Designing a minibinder against prefoldin subunit alpha

The target is prefoldin subunit alpha from Thermoproteaceae, part of a chaperone that holds unfolded proteins. Its sequence is: MSRQDVQRLLEEYQLIGELLSSLQAQHATVAELLEELTTALDGVRLLKGEGGERLVHIGAGLFVKGVFEAKEVLAPLGAGYHAFLDLNNAERILQERIEEYSKLKTSLEENIEKLAERAAQIRQALERLGIR

The site lies mainly on helices near the two ends of the target chain, where leucines sit among charged and polar residues. The binder is a helical protein of 93 residues, and it starts as: GWAEVTEFAIDLYLEFVGELSPDERRQFQRIMRLILSNNLEGFEEAAREAAALARAVSDPDARRGLRRLETSLRELAEARRRAEESARGAGRA

In silico complex, binder last:
């Protein structure tokens, strides 16, 4: 076993660590987005299923009674742009985004596991060579 | 999508890393970093790097995998470009 073989294992081990760090950060971001999207979907479905009177607090213990007929939501489209969507379109788009990000989250988890396994293999190889 | 391309790139790397020269390994590692940047310019550069690496590797299976990766990255870049253009058009309404 040459010094070049040890150097290659150490270089790969460092790269795997960088990749894992990046994937774990992305996983955390995706998990947070999924929670937000799920909450928004619940809200849209609530608005679709509820019509009628609500009490809105306006301060100092005073409430106004109103009838809410929510027909549209203002939705972010990305890159800082927003648009009004009707409730059915908002629900459909939210469902599609949740599905997309759920698949991404699962893929990130699988990739993290594969790379962690490779890192463990490299560590074991280095230990057999007397490298710590 | 990005998730599928990322999974394919990782699987390809793990399958062939032991057969690559040191320079080829570093080039593949750069490709993976570019994919993980998750942006249009990164995908385009990763596609060019994948094509170059495919020409350099001696293993025919690795070459075929890298050419498939190049194609997937170019398709991902094009899909990302169209999505960004669509978002700008929708935002103007």
């Amino acid at each position: 076993m040459s010094r070049q073989d040890v150097q290659r294992l150490l270089e790969e081990y460092q790269l795997i660590g960088e990749l894992l760090s990046s994937l774990q950060a992305q996983h955390a971001t995706v998990a947070e987005l999924l929670e937000e999207l799920t909450t928004a979907l619940d809200g849209v479905r609530l608005l679709k299923g509820e019509g009628g009177e609500r009490l809105v607090h306006i301060g100092a213990g005073l409430f106004v009674k109103g009838v809410f007929e929510a027909k549209e939501v203002l939705a972010p489209l990305g890159a800082g742009y927003h648009a009004f969507l009707d409730l059915n379109n908002a629900e459909r788009i939210l469902q599609e985004r949740i599905e997309e990000y759920s698949k991404l989250k699962t893929s990130l988890e699988e990739n993290i596991e594969k790379l962690a396994e490779r890192a463990a293999q490299i560590r074991q190889a280095l230990e057999r060579l007397g490298i710590r | 999508g990005w998730a599928e391309v990322t999974e394919f790139a990782i699987d390809l790397y793990l399958e062939f890393v032991g057969e690559l020269s040191p320079d080829e390994r570093r080039q593949f590692q750069r490709i993976m970093r570019l994919i993980l940047s998750n942006n249009l310019e990164g995908f385009e550069e990763a596609a060019r790097e994948a094509a170059a690496l495919a020409r350099a590797v001696s293993d025919p299976d690795a070459r075929r995998g890298l050419r498939r990766l190049e194609t997937s990255l170019r398709e991902l870049a094009e899909a990302r470009r169209r999505a960004e253009e669509s978002a700008r058009g929708a935002g103007r309404a």

Every structure and every effect on binding described here is computed, not measured. Each variant is made from the best design so far, the incumbent, and compared with it.

The first variant combines V17→L in binder helix 1 with R88→V in helix 4. V17 only grazes the target's E12 and R118, and R88 has no lasting contact with the target. The pair is predicted to weaken binding and is set aside. The variant cannot be placed reliably on the target, and the sparse original contacts do not explain the loss.

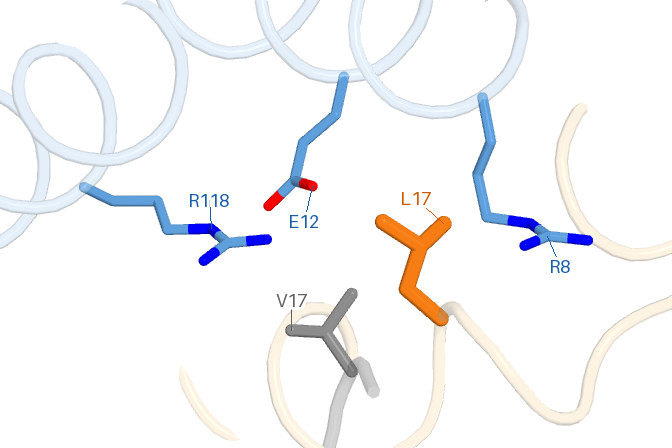
V17→L near target R8, E12 and R118, with the old side chain in gray, the new one in orange and the target's residues in blue. Here and below, any dashes link polar atoms that lie close in one sampled model; a bond that most other predictions lack is treated as absent in the text.

Next come D11→T and Y13→R, both in helix 1. D11 forms a salt bridge with target K114, while Y13 hydrogen-bonds to target E12. Computed binding goes down sharply, and no dependable bound structure emerges. Threonine lacks the charge for the salt bridge, and arginine may be a poor substitute for an aromatic ring even beside a glutamate. Either edit could be responsible.

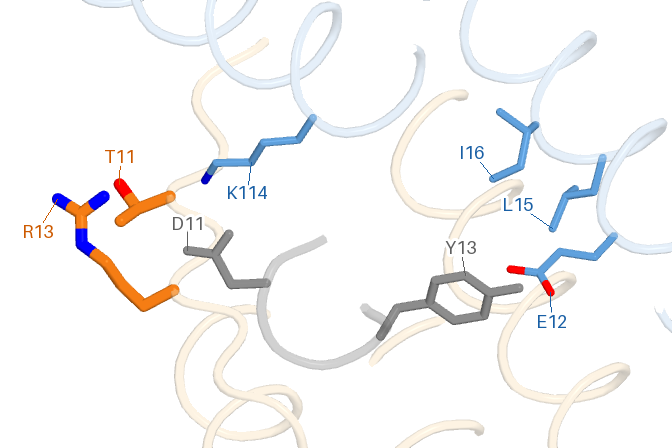
D11→T and Y13→R, overlaid on the incumbent's pose, with target E12, L15, I16 and K114.

Another variant pairs D11→Y with L14→V, replacing the partner of target K114 and a helix 1 leucine that rests against target R118. These edits are expected to hurt. The new contacts are uncertain, but tyrosine removes a complementary charge, and valine has less reach than leucine and is less at home in a helix.

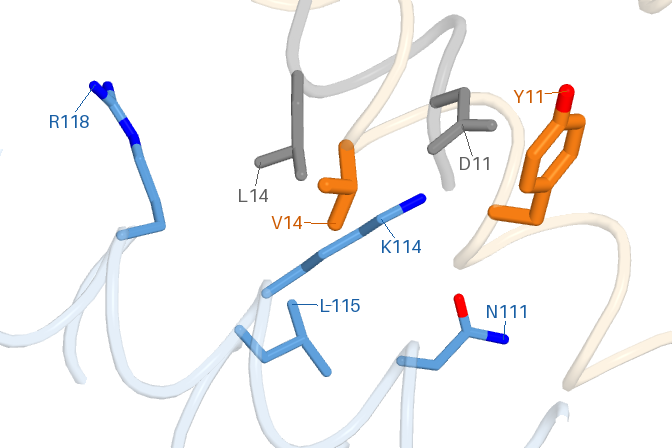
D11→Y and L14→V beside target N111, K114, L115 and R118.

Y13→R appears again, now with R33→L in helix 2. Y13 is the hydrogen-bond partner of target E12, and R33 lies against target L15 while forming a salt bridge with target E18. The modelled interface deteriorates badly, leaving no trustworthy pose. Both variants containing Y13→R fare very poorly, which casts suspicion on that edit, although neither tests it alone.

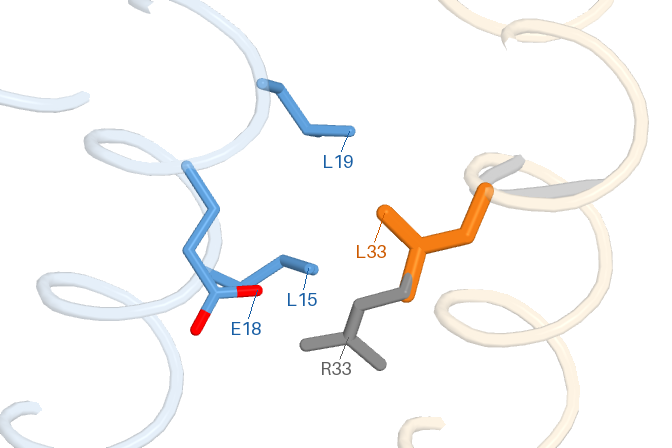
R33→L, overlaid on the incumbent's pose, with target L15, E18 and L19.

The single edit I10→E changes a helix 1 residue that nestles against target N111 and L115. It is predicted to impair binding severely. There is no reliable structure to inspect, but here the effect belongs to one position. A likely reason is that glutamate would have to shed water to sit against a leucine, which offers its charge nothing in return.

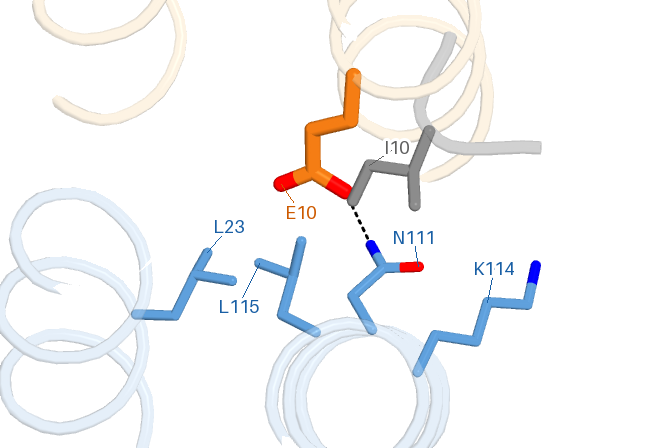
I10→E among target L23, N111, K114 and L115.

I10→W changes the same neighbour of target N111 and L115, and comes with R88→W, at a position that makes no steady contact. Computed binding again falls steeply, and the binder's placement is unresolved. Tryptophan is hydrophobic but may be too bulky for the space that isoleucine fills. A contribution from the helix 4 edit cannot be excluded.

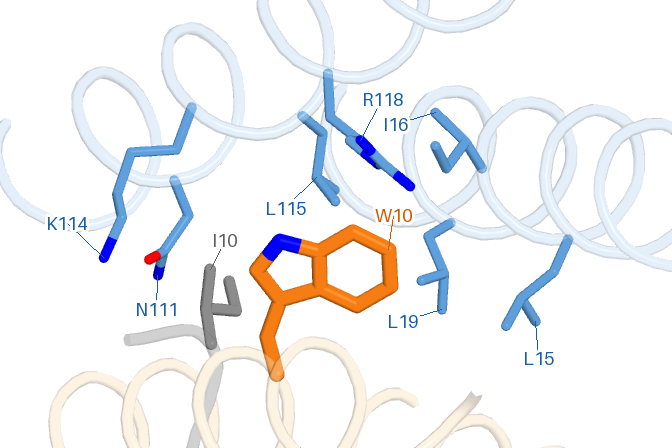
I10→W with surrounding target residues, including L19, N111 and L115.

V17→H alters, on its own, the valine that brushes target E12 and R118. Predicted binding is essentially unchanged, so the starting design remains the incumbent. Histidine touches the same residues just as lightly, and the hydrogen bond from binder Y13 to target E12 disappears. This suggests that any value the tyrosine has does not rest on that bond alone.

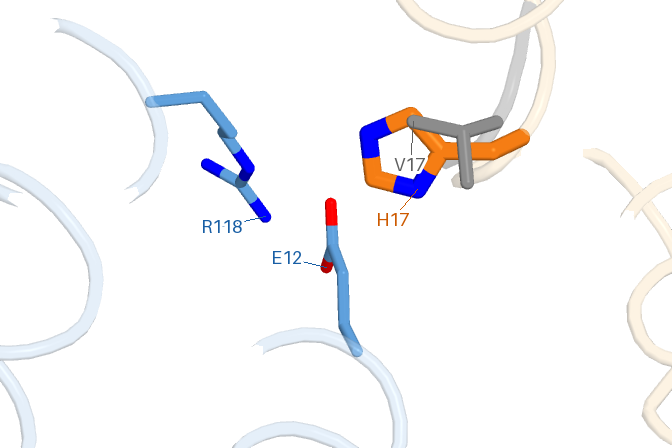
V17→H beside target E12 and R118.

The next variant makes E7→S in helix 1 and M32→L in helix 2. E7 forms a salt bridge with target K114 but also sits near the negative charge of target E110, while M32 leans on target L19. Together the edits are predicted to improve binding, and both enter the incumbent. S7 hydrogen-bonds to target N111 and K114, and L32 keeps the contact with L19. Serine plausibly relieves charge repulsion while preserving polar contact, and leucine may give up less flexibility than methionine on packing. Their shares cannot be separated.

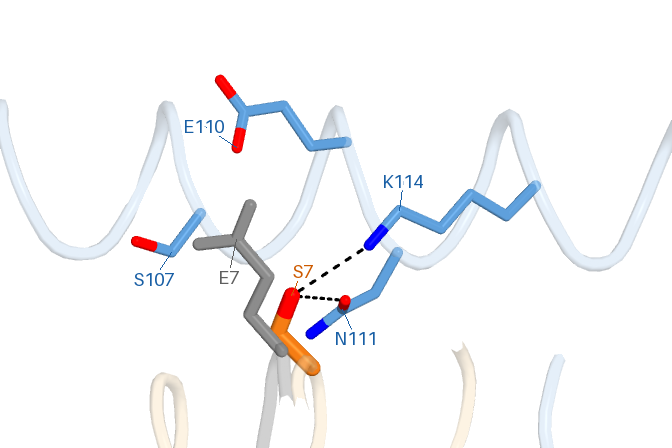
E7→S with target S107, E110, N111 and K114.

S7→E and I10→M then replace the serine bonded to target N111 and K114 and the isoleucine against target N111 and L115. The combination is expected to hurt greatly. No clear bound arrangement results. Glutamate presumably restores the repulsion from target E110, and flexible methionine may fill the isoleucine's place less snugly.

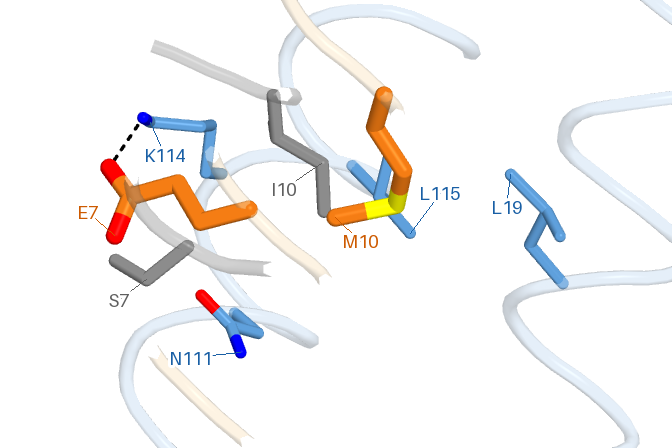
S7→E and I10→M near target L19, N111, K114 and L115.

In helix 2, R25→L replaces an arginine that lies against target R8, positive charge beside positive charge. Computed binding holds about level, and the edit is not kept. Leucine makes only glancing contact with R8, so lost packing may offset any relief from repulsion, or the position may simply matter little.

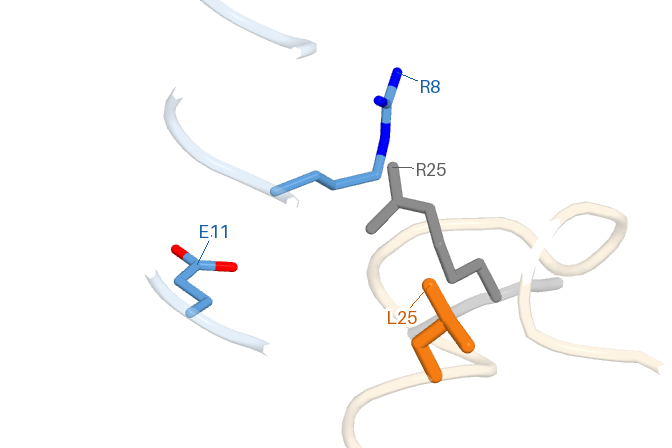
R25→L beside target R8 and E11.

D11→Q and R33→F replace the binder's salt-bridge partners for target K114 and E18. Here D11 also packs against K114, and R33 against target L15. The modelled interface deteriorates greatly. Q11 finds no stable partner, while F33 settles against target E18, L19 and S22. Elsewhere, binder Y13 loses its hydrogen bond to target E12, R26 its salt bridge to target E11, and L36 its contact with target L19. Binder S7 and Q29 gain hydrogen bonds to target S107 and E18 respectively, and binder R88 meets target Y81. Such scattered changes suggest that the whole binder shifts into a less favorable position.

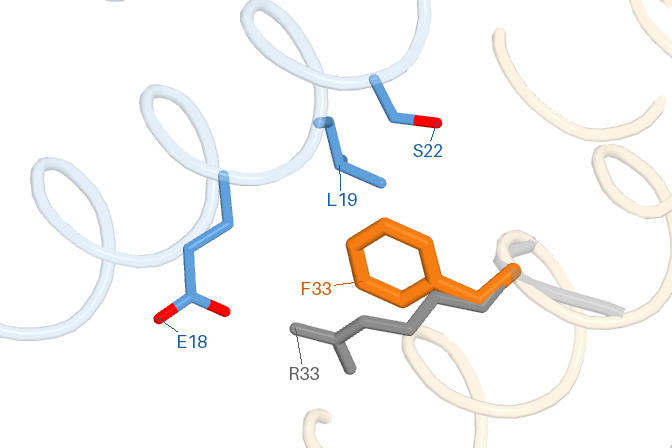
R33→F with target E18, L19 and S22, the incumbent overlaid on the variant's pose.

R25→L returns alongside Q27→R, also in helix 2. R25 adjoins target R8, whereas Q27 has no regular partner on the target. The pair makes no appreciable difference to predicted binding and is left behind. Neither new side chain engages the target steadily. Binder V17 gains packing against target R118 and binder R26 loses its salt bridge with target E11, changes that may roughly cancel.

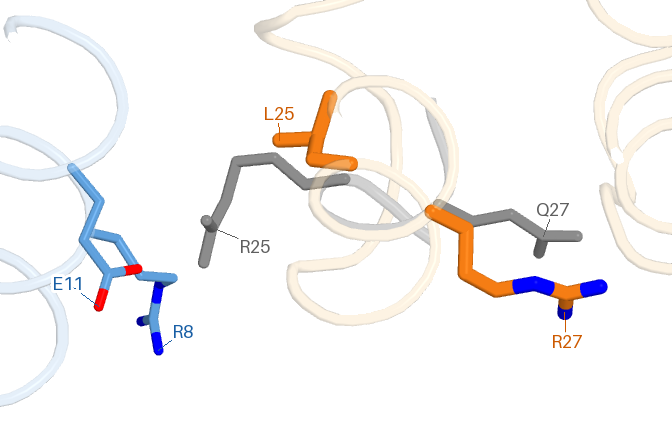
R25→L and Q27→R near target R8 and E11.

The following variant joins G18→D in helix 1 to R33→M. G18 makes no consistent contact, and R33 still touches target L15 and pairs with target E18. Computed binding goes up, and both edits are carried forward. Binder D18 forms a salt bridge with target R118, M33 lies across target L15, E18 and L19, and binder L14 gains contact with target K114. The binder gives up a salt bridge in one place and gains one in another, while methionine probably suits the leucine-rich patch. Neither edit can be credited alone.

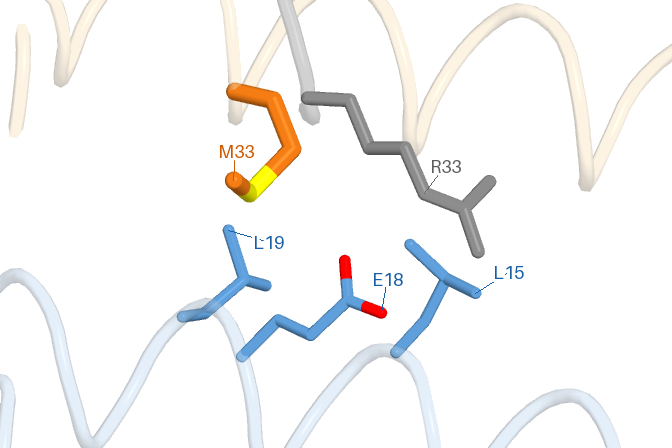
R33→M with target L15, E18 and L19.

Q29→G removes a helix 2 side chain that rests on target L15. The edit is predicted to strengthen binding and joins the incumbent. Glycine itself hardly reaches L15, but binder Y13 now packs against target E12 and L15. Although glycine usually costs helix stability, the room it leaves here may let the tyrosine ring settle closer to the target.

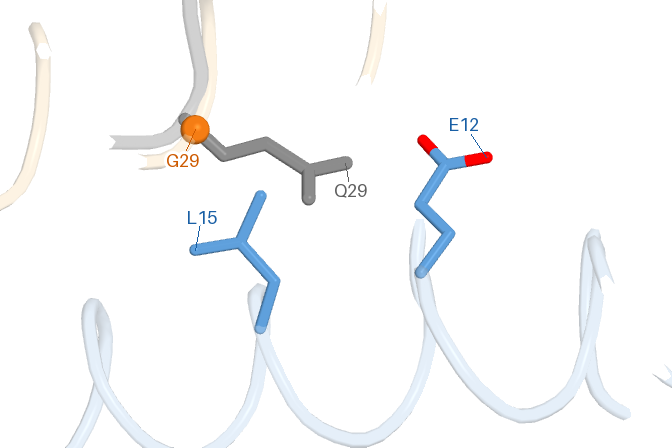
Q29→G beside target E12 and L15.

A3→G in helix 1 and A90→G in helix 4 trim two alanines. A3 skims target L104 and S107, and A90 lightly touches target Y81. The edits are expected neither to help nor to hurt, and the incumbent stands. G3 retains the faint contacts and G90 has no steady one, so these methyl groups seem to contribute little.

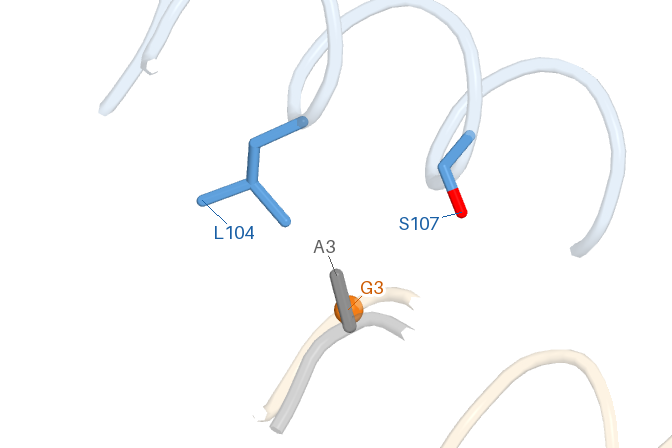
A3→G near target L104 and S107.

I10→L is tried with R25→L, changing the isoleucine against target N111 and L115 and the arginine against target R8. Computed binding stays much the same, and neither edit is adopted. L10 preserves the isoleucine's contacts, L25 packs against target R8 and E12, and binder V17 and L20 gain backbone hydrogen bonds to R8. The added contacts bring no evident benefit. Leucine is probably tolerated at position 10 because it matches isoleucine in size and is likewise branched and nonpolar.

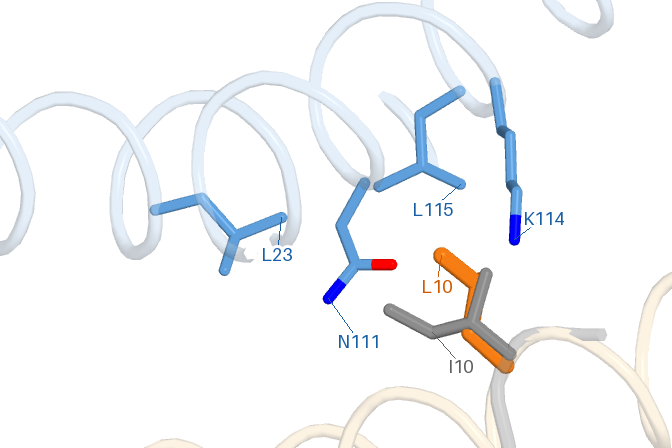
I10→L among target L23, N111, K114 and L115.

L32→K and M33→H alter neighbours in helix 2. Both old side chains touch target L19, and M33 also lies along target E18. The variant is predicted to weaken binding drastically and has no credible bound pose. Putting a charge and a polar ring against a leucine patch probably spoils the hydrophobic packing, though either edit could dominate.

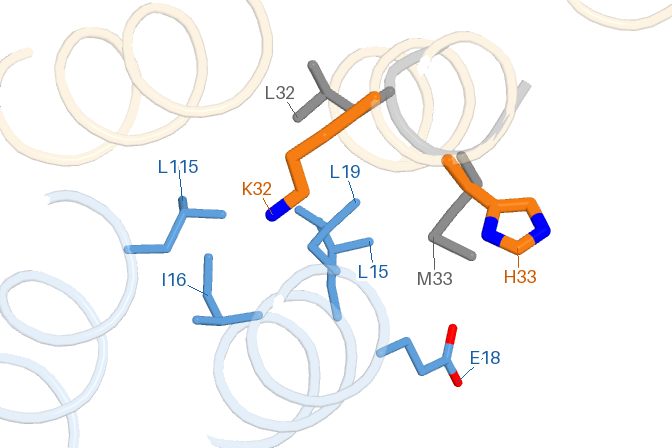
L32→K and M33→H, overlaid on the incumbent's pose, with target L15, I16, E18, L19 and L115.

The best design overall carries E7→S, G18→D, Q29→G, M32→L and R33→M. Its predicted binding is far better than that of the starting design, and its interface is modelled with confidence. Its sequence is: GWAEVTSFAIDLYLEFVDELSPDERRQFGRILMLILSNNLEGFEEAAREAAALARAVSDPDARRGLRRLETSLRELAEARRRAEESARGAGRA

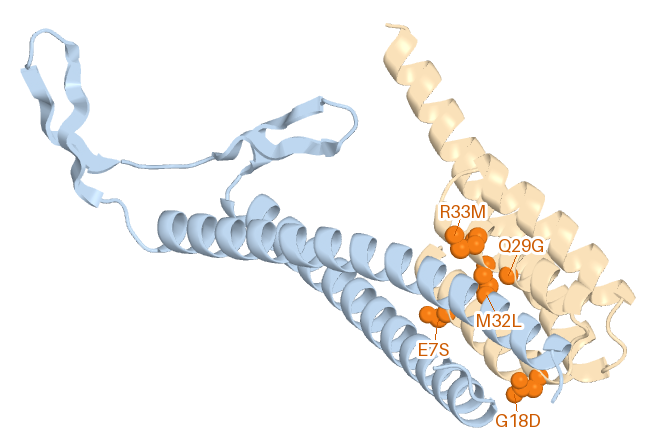
The final complex, with the target in pale blue, the binder in pale orange and the side chains that differ from the start as orange spheres.

Against this target, the predictions favor a hydrophobic centre with matched polar residues around it. On binder helix 1, W2 lies against target Q26, L104 and L108, and L14 against target R118. Position 10 does best with isoleucine or leucine against target N111 and L115, and Y13 supplies a ring against target E12 and L15, apparently helped by glycine at binder position 29. On helix 2, nonpolar L32, M33 and L36 cover target L19, with L36 also reaching target L23. W2 and L36 are never varied, so their importance is inferred from contacts alone.

Around that centre, the predictions favor a small, neutral residue at position 7, where the final serine hydrogen-bonds to target S107 and N111, and aspartates at 11 and 18 facing target K114 and R118. Binder R26 pairs with target E11, while positions 3, 25, 27 and 90 seem indifferent to the edits tried. The clearest thing to avoid is a negative charge at position 10. On the less direct evidence of paired edits, the predictions also disfavor tryptophan or methionine at 10, glutamate at 7, loss of the charge at 11, arginine at 13, and lysine with histidine at 32 and 33.